Nanobody variants against an AcrR-family transcriptional regulator from Micrococcales

The target is a DNA-binding transcriptional regulator of the AcrR family from Micrococcales, and the sequence shown may be one domain of it. The starting binder is a nanobody. Residue numbers count straight along each chain.

Target sequence: MPRLTSGRTLEEHREHMQEQILDAFEEVLAEKGWDAVTMREVASRAGATRTVVYNYHADRTALLVAWSDREMDRFLDLCERELAERSDPVERLDLLTTLVLTEYSVQRGPTADIHGVLSPKDQAALDGHAKPLHEAVAFVLRSGNLSGQMDCDDAETAGRVILAALETERPTLHGGGRLDESVARIQPVVRRIAGVGPGV
Starting nanobody: QVQLVESGGGLVQAGDSLRLSCAASGRTEKIDNAGWFRQAPGKERERVASIFLDSGTADYADSVKGRFTISRDNAKRTLYLQMNTLKPEDTAVYYCAAAAIFSGLYWGQGTQVTVSS

A model of the two together, with the target as the first chain:
Amino acid sequence: MPRLTSGRTLEEHREHMQEQILDAFEEVLAEKGWDAVTMREVASRAGATRTVVYNYHADRTALLVAWSDREMDRFLDLCERELAERSDPVERLDLLTTLVLTEYSVQRGPTADIHGVLSPKDQAALDGHAKPLHEAVAFVLRSGNLSGQMDCDDAETAGRVILAALETERPTLHGGGRLDESVARIQPVVRRIAGVGPGV
Amino acid sequence: QVQLVESGGGLVQAGDSLRLSCAASGRTEKIDNAGWFRQAPGKERERVASIFLDSGTADYADSVKGRFTISRDNAKRTLYLQMNTLKPEDTAVYYCAAAAIFSGLYWGQGTQVTVSS
Repeated sequence: MPRLTSGRTLEEHREHMQEQILDAFEEVLAEKGWDAVTMREVASRAGATRTVVYNYHADRTALLVAWSDREMDRFLDLCERELAERSDPVERLDLLTTLVLTEYSVQRGPTADIHGVLSPKDQAALDGHAKPLHEAVAFVLRSGNLSGQMDCDDAETAGRVILAALETERPTLHGGGRLDESVARIQPVVRRIAGVGPGV
Repeated sequence: QVQLVESGGGLVQAGDSLRLSCAASGRTEKIDNAGWFRQAPGKERERVASIFLDSGTADYADSVKGRFTISRDNAKRTLYLQMNTLKPEDTAVYYCAAAAIFSGLYWGQGTQVTVSS
């Protein structure tokens, strides 16, 4: 259990411990894989007791979900910052394409392999937390429809299909494939799904 | 959540002008671009004009270029459509729409514009 120090609030201390637990989870996962992730190992790595970790998360599935939510939030913060520097919906769509594929290209080792080793129940728990990424893509499509640069009647469905299309590049990029080649291959497909007109 | 309310519609003669307003309320800080659409009876809804709120960059359908002007007042959270030299074919229900960053596409309930010859 971390000790409070002068100059910190109780809330700030809890937030710090929460980050340490998730950092520890990430390290154990990356170094040893999902099967080695236990509440004991995460607590040891975080410099905390098992009791402290259980106060934050009920089990290792709860840790996985919490870690995934943090990673999604970090990625979406990056996306929001990058999109804020452009207003053209087509440029934004191309940027989202590159940002998502970049995430696939930097993943490696046991962390990248987790989707192949999760139980169906744990995979379902993780999948239920992908909604914010779907909403980010749908926003770009709605903005493009509003401006007249895109033509997709159902932005939610088109966004889901776009994300599925990007997933087809994941095995290549995890295997060390070149990002620029993946972008060149998939970007015209993504634009067509969005209904980007000729000459863009 | 964002709510949009149009006003300023009515019955006018060909050649007249009207100004439509769209007041936005709720979580409006995330609105990225907005625009006006219209739908005549039996026809598909069509885009009339759009504007990016940050840059002020606007675009217009060919049928209204030179006659209509879209503008916004970000401090008042209001979108405007100035419609000059109105024609009977401009008769439609006019809708305000806004796209909010990482959120939804929001529509007003519409305001009727009728142009008699």

The structures and binding effects described here all come from computation; none has been measured.

1. The first variant carries A97Q + F102K, two mutations in CDR3 of the nanobody. It is computed to be strongly unfavorable, and the starting design stays the best so far. Phe102 begins in a mostly greasy pocket of the target formed by Cys79, Glu80, Leu83, Ala136 and Phe139, while Ala97 only grazes the target's Leu146. With Gln97 and Lys102 the model finds no reliable binding pose. A likely reason is that a charged lysine is poorly suited to that pocket, though the pair cannot be separated.

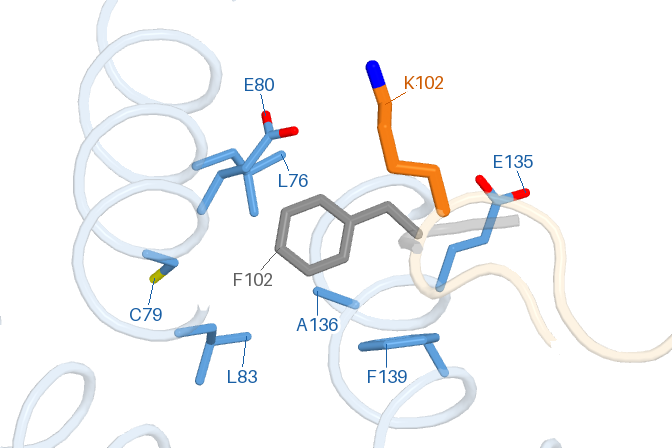
The F102K mutation laid onto the earlier design's pose, with the old side chain gray, the new one orange and target residues such as Cys79, Leu83 and Phe139 blue. Here and below, any dashes link polar atoms that lie close in one sampled model; the discussion ignores those that don't recur across predictions.

2. Next comes D32N + G35H, both in CDR1. This variant, too, is computed to be strongly unfavorable, so the starting design is kept. Asp32 forms a salt bridge with the target's Arg92 and also lies against Phe139; Gly35 has only marginal contact with Leu146. After the change, no pose can be trusted. Asparagine carries no charge to pair with Arg92, which probably matters, but histidine is also much larger than glycine, and nothing here tells the two effects apart.

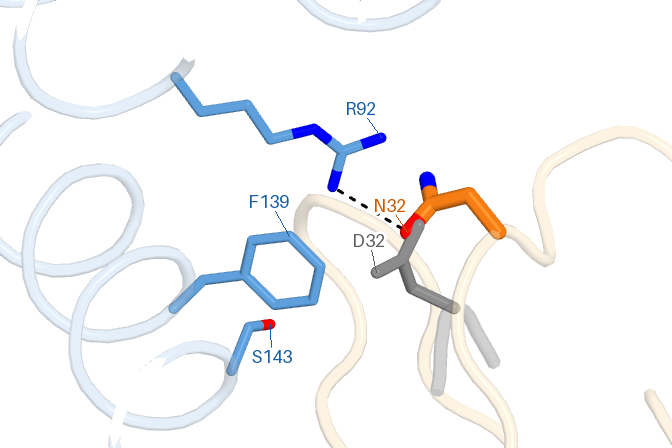
The D32N mutation beside Arg92, Phe139 and Ser143 of the target.

3. F52H is a single mutation in CDR2. Its predicted effect is strongly unfavorable, and the best design so far does not change. In the starting design, Phe52 covers the target's Ser87, Pro89 and Ser147, at a spot where a loop meets the ends of helices. The model gives no dependable placement once histidine is there. The inference is that this site relies on a large, greasy ring, and histidine is smaller and more polar.

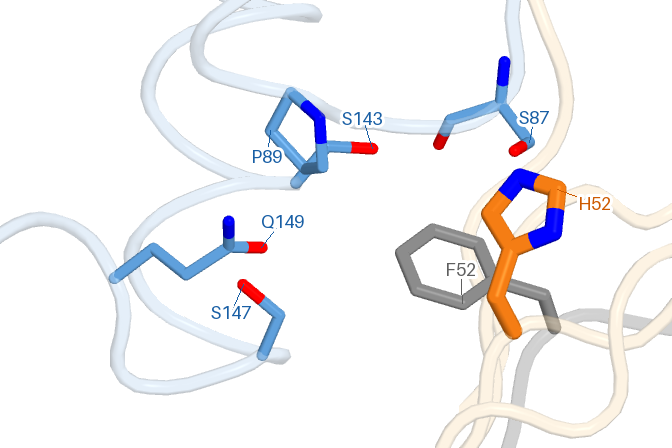
The F52H mutation near Ser87, Pro89, Ser143, Ser147 and Gln149 of the target.

4. F102V returns to the CDR3 position that fills the pocket, this time alone. The variant is computed to be strongly unfavorable and is not carried forward. Phe102 touches Cys79, Glu80, Leu83, Ala136 and Phe139 of the target; with Val102 the predicted pose is no longer credible. Valine is greasy, so polarity cannot be the explanation. Size probably is: the shorter side chain would leave much of the pocket unfilled.

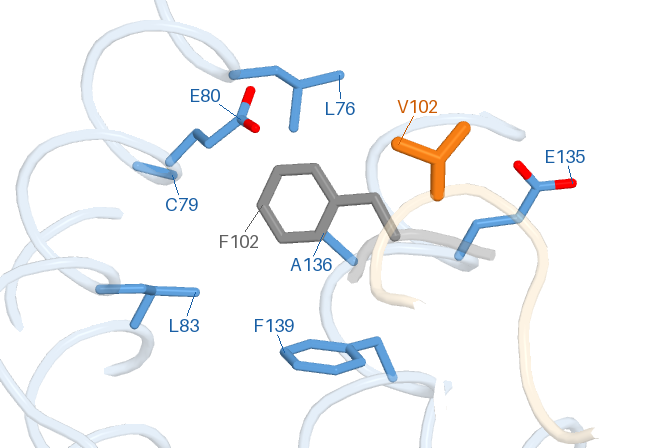
The F102V mutation laid onto the earlier design's pose, with Cys79, Leu83, Ala136 and Phe139 of the target among the residues drawn.

5. A97Y + F102Y puts a tyrosine at each of two CDR3 positions. The outcome is computed to be strongly unfavorable, and the starting design remains the reference. Ala97 is small and barely meets Leu146, whereas Phe102 is buried among Cys79, Glu80, Leu83, Ala136 and Phe139. Neither tyrosine ends up in a pose the model supports. Tyr102 keeps the aromatic ring but adds a polar hydroxyl to a largely greasy pocket, which may hurt; the bulk added at position 97 may equally be to blame.

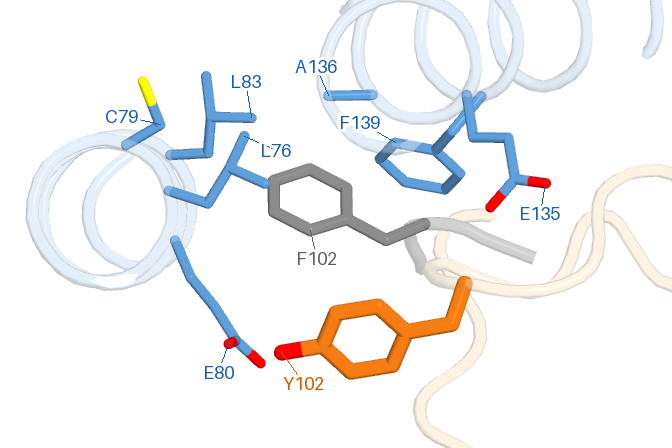
The F102Y mutation laid onto the earlier design's pose, near Leu76, Cys79, Leu83 and Phe139 of the target.

6. I101F changes the CDR3 residue just before Phe102. It is computed to be favorable, and it becomes the best design so far. Ile101 meets only the target's Phe139. Phe101 still does, and also reaches Glu80, Leu83 and Ala84, while the neighboring Phe102 gains contact with Leu76. The plausible reason is simple: a larger, aromatic side chain covers more of this helical surface. All later variants carry Phe101 unless they mutate it.

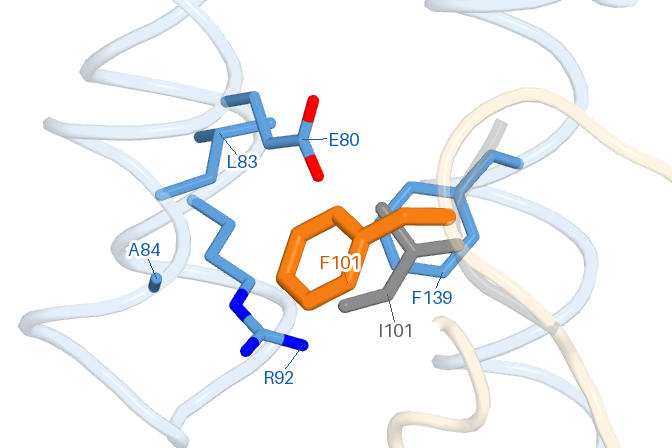
The I101F mutation with Glu80, Leu83, Ala84, Arg92 and Phe139 of the target.

7. N33H is a CDR1 mutation made on the Phe101 design. Its computed effect is strongly unfavorable, so asparagine stays. The side chain of Asn33 hydrogen-bonds to both the side chain and the backbone of the target's Ser143, and touches Leu146. His33 keeps contact with Ser143 and Leu146 and adds Ser147, but both hydrogen bonds vanish. Elsewhere, Asp32 loses a hydrogen bond to Ser143, Phe52 leaves Ser147, and the backbone of Ser103 lets go of Arg142; Ser55 gains a bond to Ser87. Lost polar pairing around Ser143 is the likeliest cause.

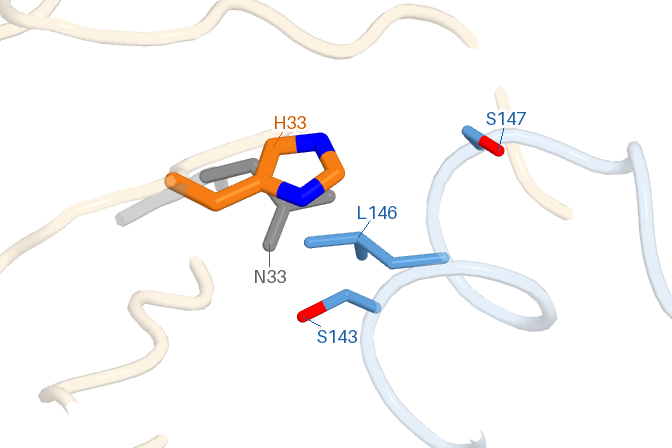
The N33H mutation beside Ser143, Leu146 and Ser147 of the target.

8. S50G + A97S pairs a CDR2 mutation with one in CDR3. The variant is computed to be strongly unfavorable and is dropped. Both original residues sit at the margin of the interface: Ser50 brushes Leu146 and Ser147, and Ala97 brushes Leu146. The model nevertheless loses confidence in the whole pose. Such slight contacts do not explain so large an effect, and the variant does not show which mutation is responsible.

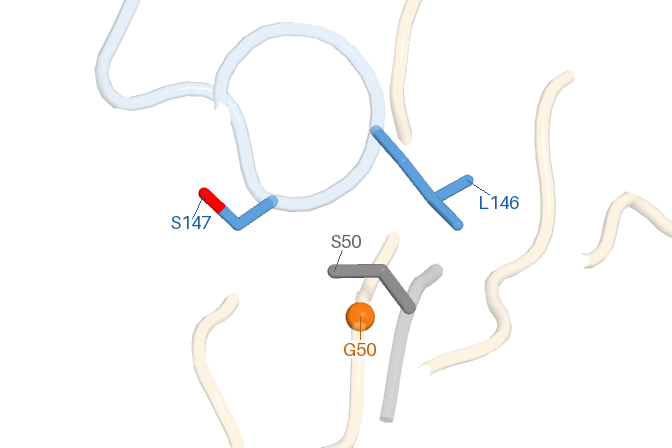
The S50G mutation near Leu146 and Ser147 of the target.

9. F102R places arginine in the CDR3 pocket position. This is computed to be unfavorable, though less severely than several earlier changes, and Phe102 is retained. The phenylalanine's contacts with Leu76, Cys79, Glu80, Leu83, Ala136 and Phe139 all disappear. In exchange, Arg102 forms a salt bridge with the target's Asp77, and Ala99 comes to rest on Phe139. Hydrogen bonds from Asp32 to Ser143 and from the backbone of Ser103 to Arg142 are also lost. One new charge pair probably does not repay an emptied greasy pocket.

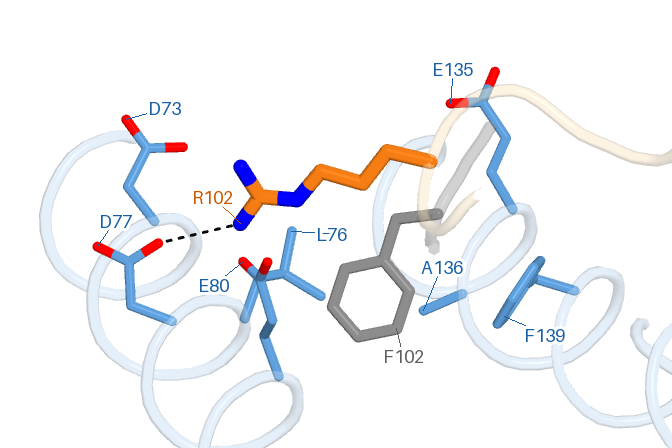
The F102R mutation near Asp73, Asp77, Glu80 and Phe139 of the target.

10. T57Y + F101Y combines a CDR2 mutation with one in CDR3. The prediction is unfavorable, and the Phe101 design remains the best so far. Position 57 has no lasting contact with the target as either threonine or tyrosine. Tyr101 stays against Glu80, Ala84 and Phe139 and gains a hydrogen bond to Arg92, but loses Leu83. The weaker greasy contact may count for more than the new polar one. Still, the two mutations were made together, so position 57 cannot be cleared of blame.

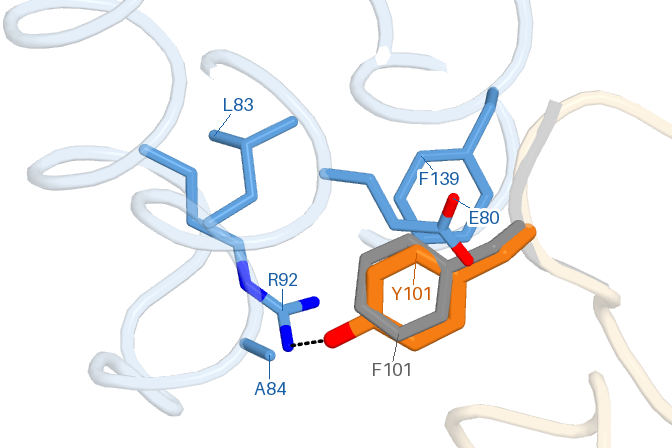
The F101Y mutation with Glu80, Leu83, Ala84, Arg92 and Phe139 of the target.

11. F102Q tests an uncharged polar side chain in the pocket. It is computed to be unfavorable, and phenylalanine is kept. Where Phe102 meets six target residues, from Leu76 to Phe139, Gln102 has only fleeting contact with Leu76 and Phe139. The backbone hydrogen bond from Ser103 to Arg142 also goes. As a polar side chain without an aromatic ring, glutamine presumably gains little from a mostly greasy site.

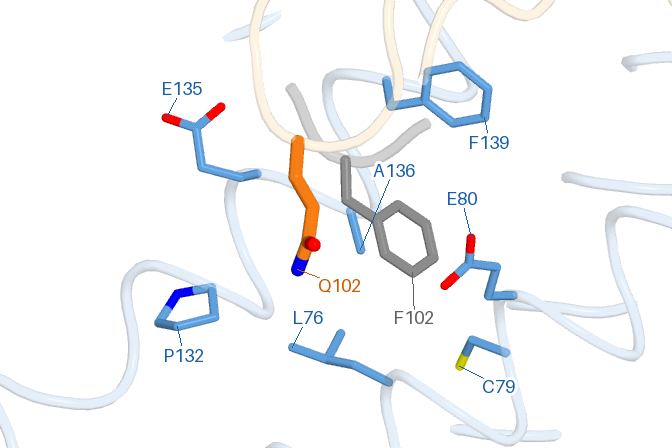
The F102Q mutation near Leu76, Cys79, Glu80, Ala136 and Phe139 of the target.

12. A99L + S103G alters two CDR3 positions on either side of the Phe101–Phe102 pair. The variant is computed to be favorable and replaces the best design so far. Ala99 touches only Ser143, while Leu99 spreads over Phe139, Arg142 and Ser143. Gly103 gives up Ser103's backbone hydrogen bond to Arg142 and merely skims Phe139 and Arg142. Other contacts fade as well: Lys30 with Glu80, Asp32's hydrogen bond to Ser143, and Leu105 with Arg142. The larger greasy side chain at 99 may outweigh these losses, but the pair shares the credit.

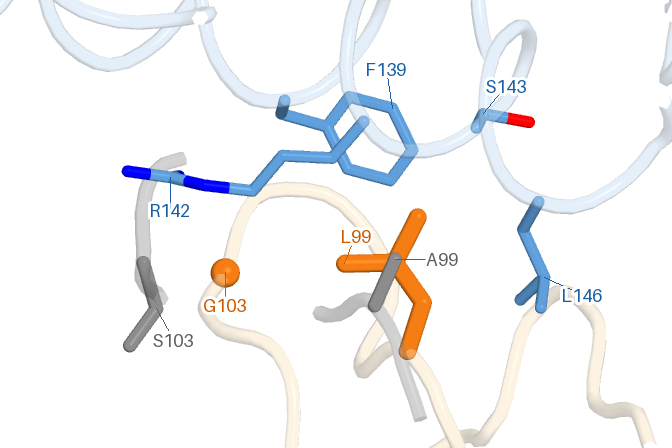
The A99L + S103G mutations beside Phe139, Arg142, Ser143 and Leu146 of the target.

13. N33H is tried again, now with Leu99 and Gly103 in place. This time it is computed to be neutral, and the best design so far keeps Asn33. His33 preserves the hydrogen bonds to the side chain and backbone of Ser143, stays near Leu146, and adds contact with Ser143 and Ser147. Ser50 gains Leu146 and Asp59 gains Ser147, while Phe52 loses Ser147. That the polar pairing with Ser143 survives here, unlike in the earlier background, may explain the milder result.

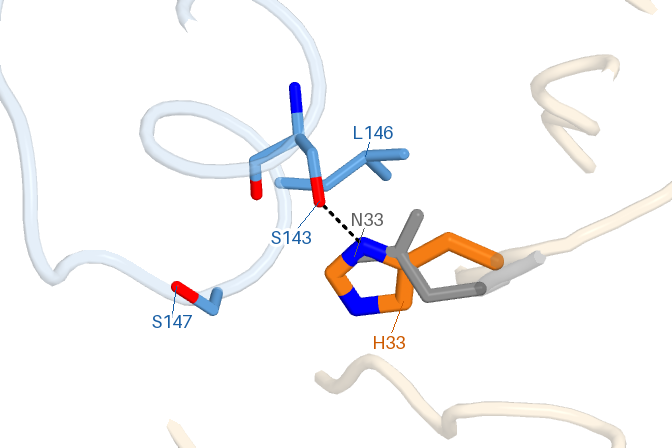
The N33H mutation in the Leu99, Gly103 background, with Ser143, Leu146 and Ser147 of the target.

14. F102M swaps the pocket phenylalanine for a flexible, greasy side chain. The computed effect is neutral, so Phe102 stays in the best design so far. Met102 keeps Glu80, Leu83, Ala136 and Phe139 and gives up only Cys79. The backbone of Gly103 also regains a hydrogen bond to Arg142, without a clear predicted benefit. Methionine is long and nonpolar, which probably lets it fill most of the space that phenylalanine occupies.

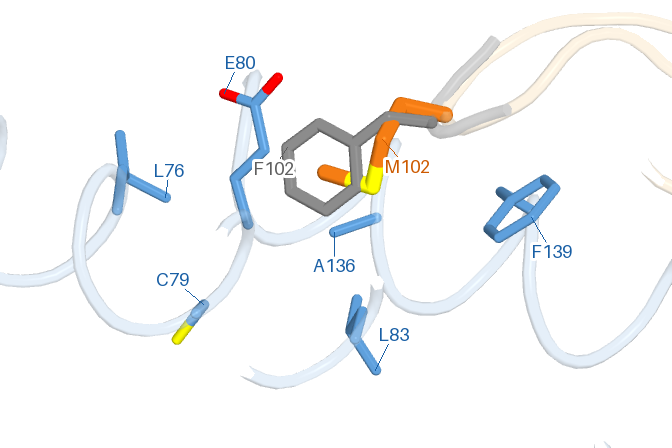
The F102M mutation in the pocket lined by Leu76, Cys79, Leu83, Ala136 and Phe139 of the target.

15. F101R + G103P changes the residues on both sides of Phe102. It is computed to be strongly unfavorable and is not kept. Phe101 covers Glu80, Leu83, Ala84, Arg92 and Phe139; Arg101 holds on to Phe139 alone. Pro103 loses even the faint contacts of Gly103, and Phe102 itself comes away from Glu80, Leu83 and Ala136. Replacing a greasy ring with a charged side chain is a reasonable suspect, but proline's rigidity may also disturb the loop, and the two are not separated.

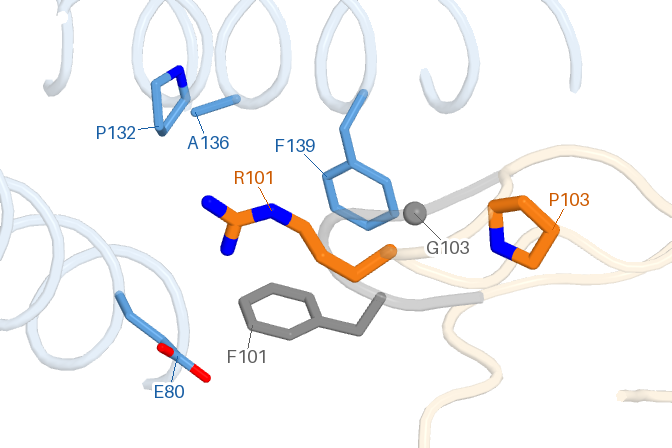
The F101R + G103P mutations, with the old binder laid onto the new pose, near Glu80, Pro132, Ala136 and Phe139 of the target.

16. L99G removes the side chain at position 99 and leaves the rest of the best design so far untouched. The result is computed to be strongly unfavorable, and Leu99 is kept. Leucine rests on Phe139, Arg142 and Ser143 of the target; with glycine, the model can no longer place the nanobody reliably. Glycine has no side chain to cover that surface, and its added backbone freedom may loosen the loop too.

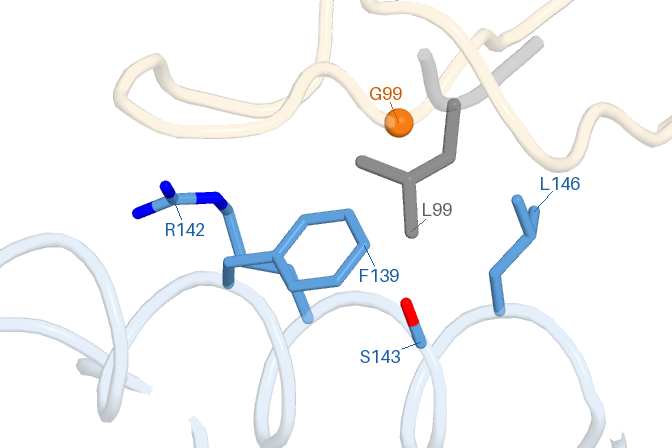
The L99G mutation beside Phe139, Arg142, Ser143 and Leu146 of the target.

17. F52Y + G103E joins a CDR2 mutation to one in CDR3. The variant is computed to be unfavorable, so the best design so far stands. Tyr52 hydrogen-bonds to the backbone of Ser87 and to Ser143, but loses Phe52's contact with Pro89 and Ser147. Glu103 skims Phe139 and Arg142 much as glycine did. Lys30 gains a salt bridge with Glu80, while Asn33 and Arg47 lose hydrogen bonds to the backbones of Ser143 and Ser147. Less greasy cover at position 52 may contribute, but the mutations remain entangled.

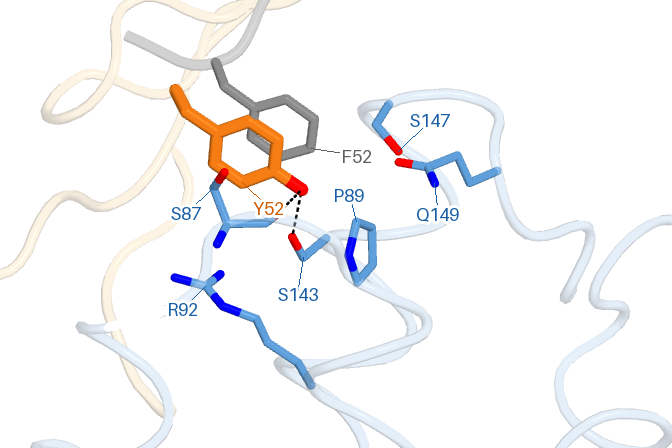
The F52Y mutation near Ser87, Pro89, Ser143 and Ser147 of the target.

Final design: QVQLVESGGGLVQAGDSLRLSCAASGRTEKIDNAGWFRQAPGKERERVASIFLDSGTADYADSVKGRFTISRDNAKRTLYLQMNTLKPEDTAVYYCAALAFFGGLYWGQGTQVTVSS

The best design overall is the one carrying I101F + A99L + S103G. Relative to the starting nanobody it is computed to be strongly favorable, with a confidently predicted interface.

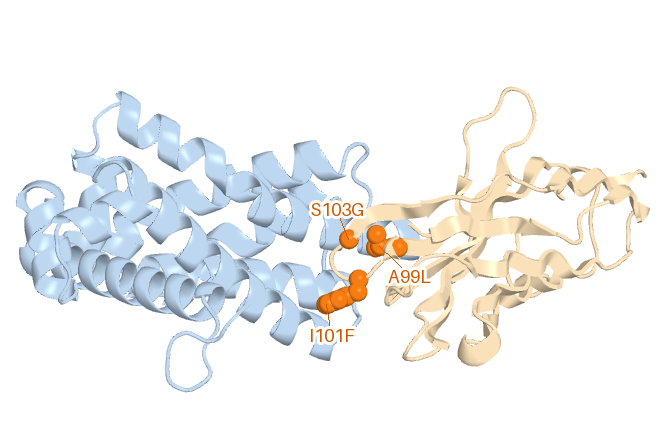
The whole final complex, with the target pale blue, the binder pale orange and the mutated side chains as orange spheres.

What the predictions favor against this target is a greasy CDR3 ridge framed by a few polar contacts. Position 102 carries the pocket between Cys79, Leu83, Ala136 and Phe139. It favors phenylalanine, tolerates methionine in the later background, and disfavors valine, arginine and glutamine; lysine and tyrosine also fared badly, though each came with a second mutation. Position 101 favors phenylalanine over isoleucine, while tyrosine and arginine look poor in combined variants. Position 99 favors leucine, and glycine there is strongly disfavored.

Around that ridge, Phe52 suits the patch at Ser87, Pro89 and Ser147. Histidine is disfavored there, and tyrosine is doubtful. Asp32 offers a negative charge to Arg92 and is worth keeping, although its loss was tested only alongside G35H. Position 33 needs a side chain that can hydrogen-bond with Ser143: asparagine is the safer choice, and histidine depends on the background. At position 103, glycine is acceptable next to Leu99, and the backbone hydrogen bond to Arg142 appears dispensable. Changes at positions 50 and 97 call for caution, since the variants containing them did poorly for reasons the contacts do not reveal. Above all, the predictions advise against trading greasy cover for an isolated polar contact or salt bridge.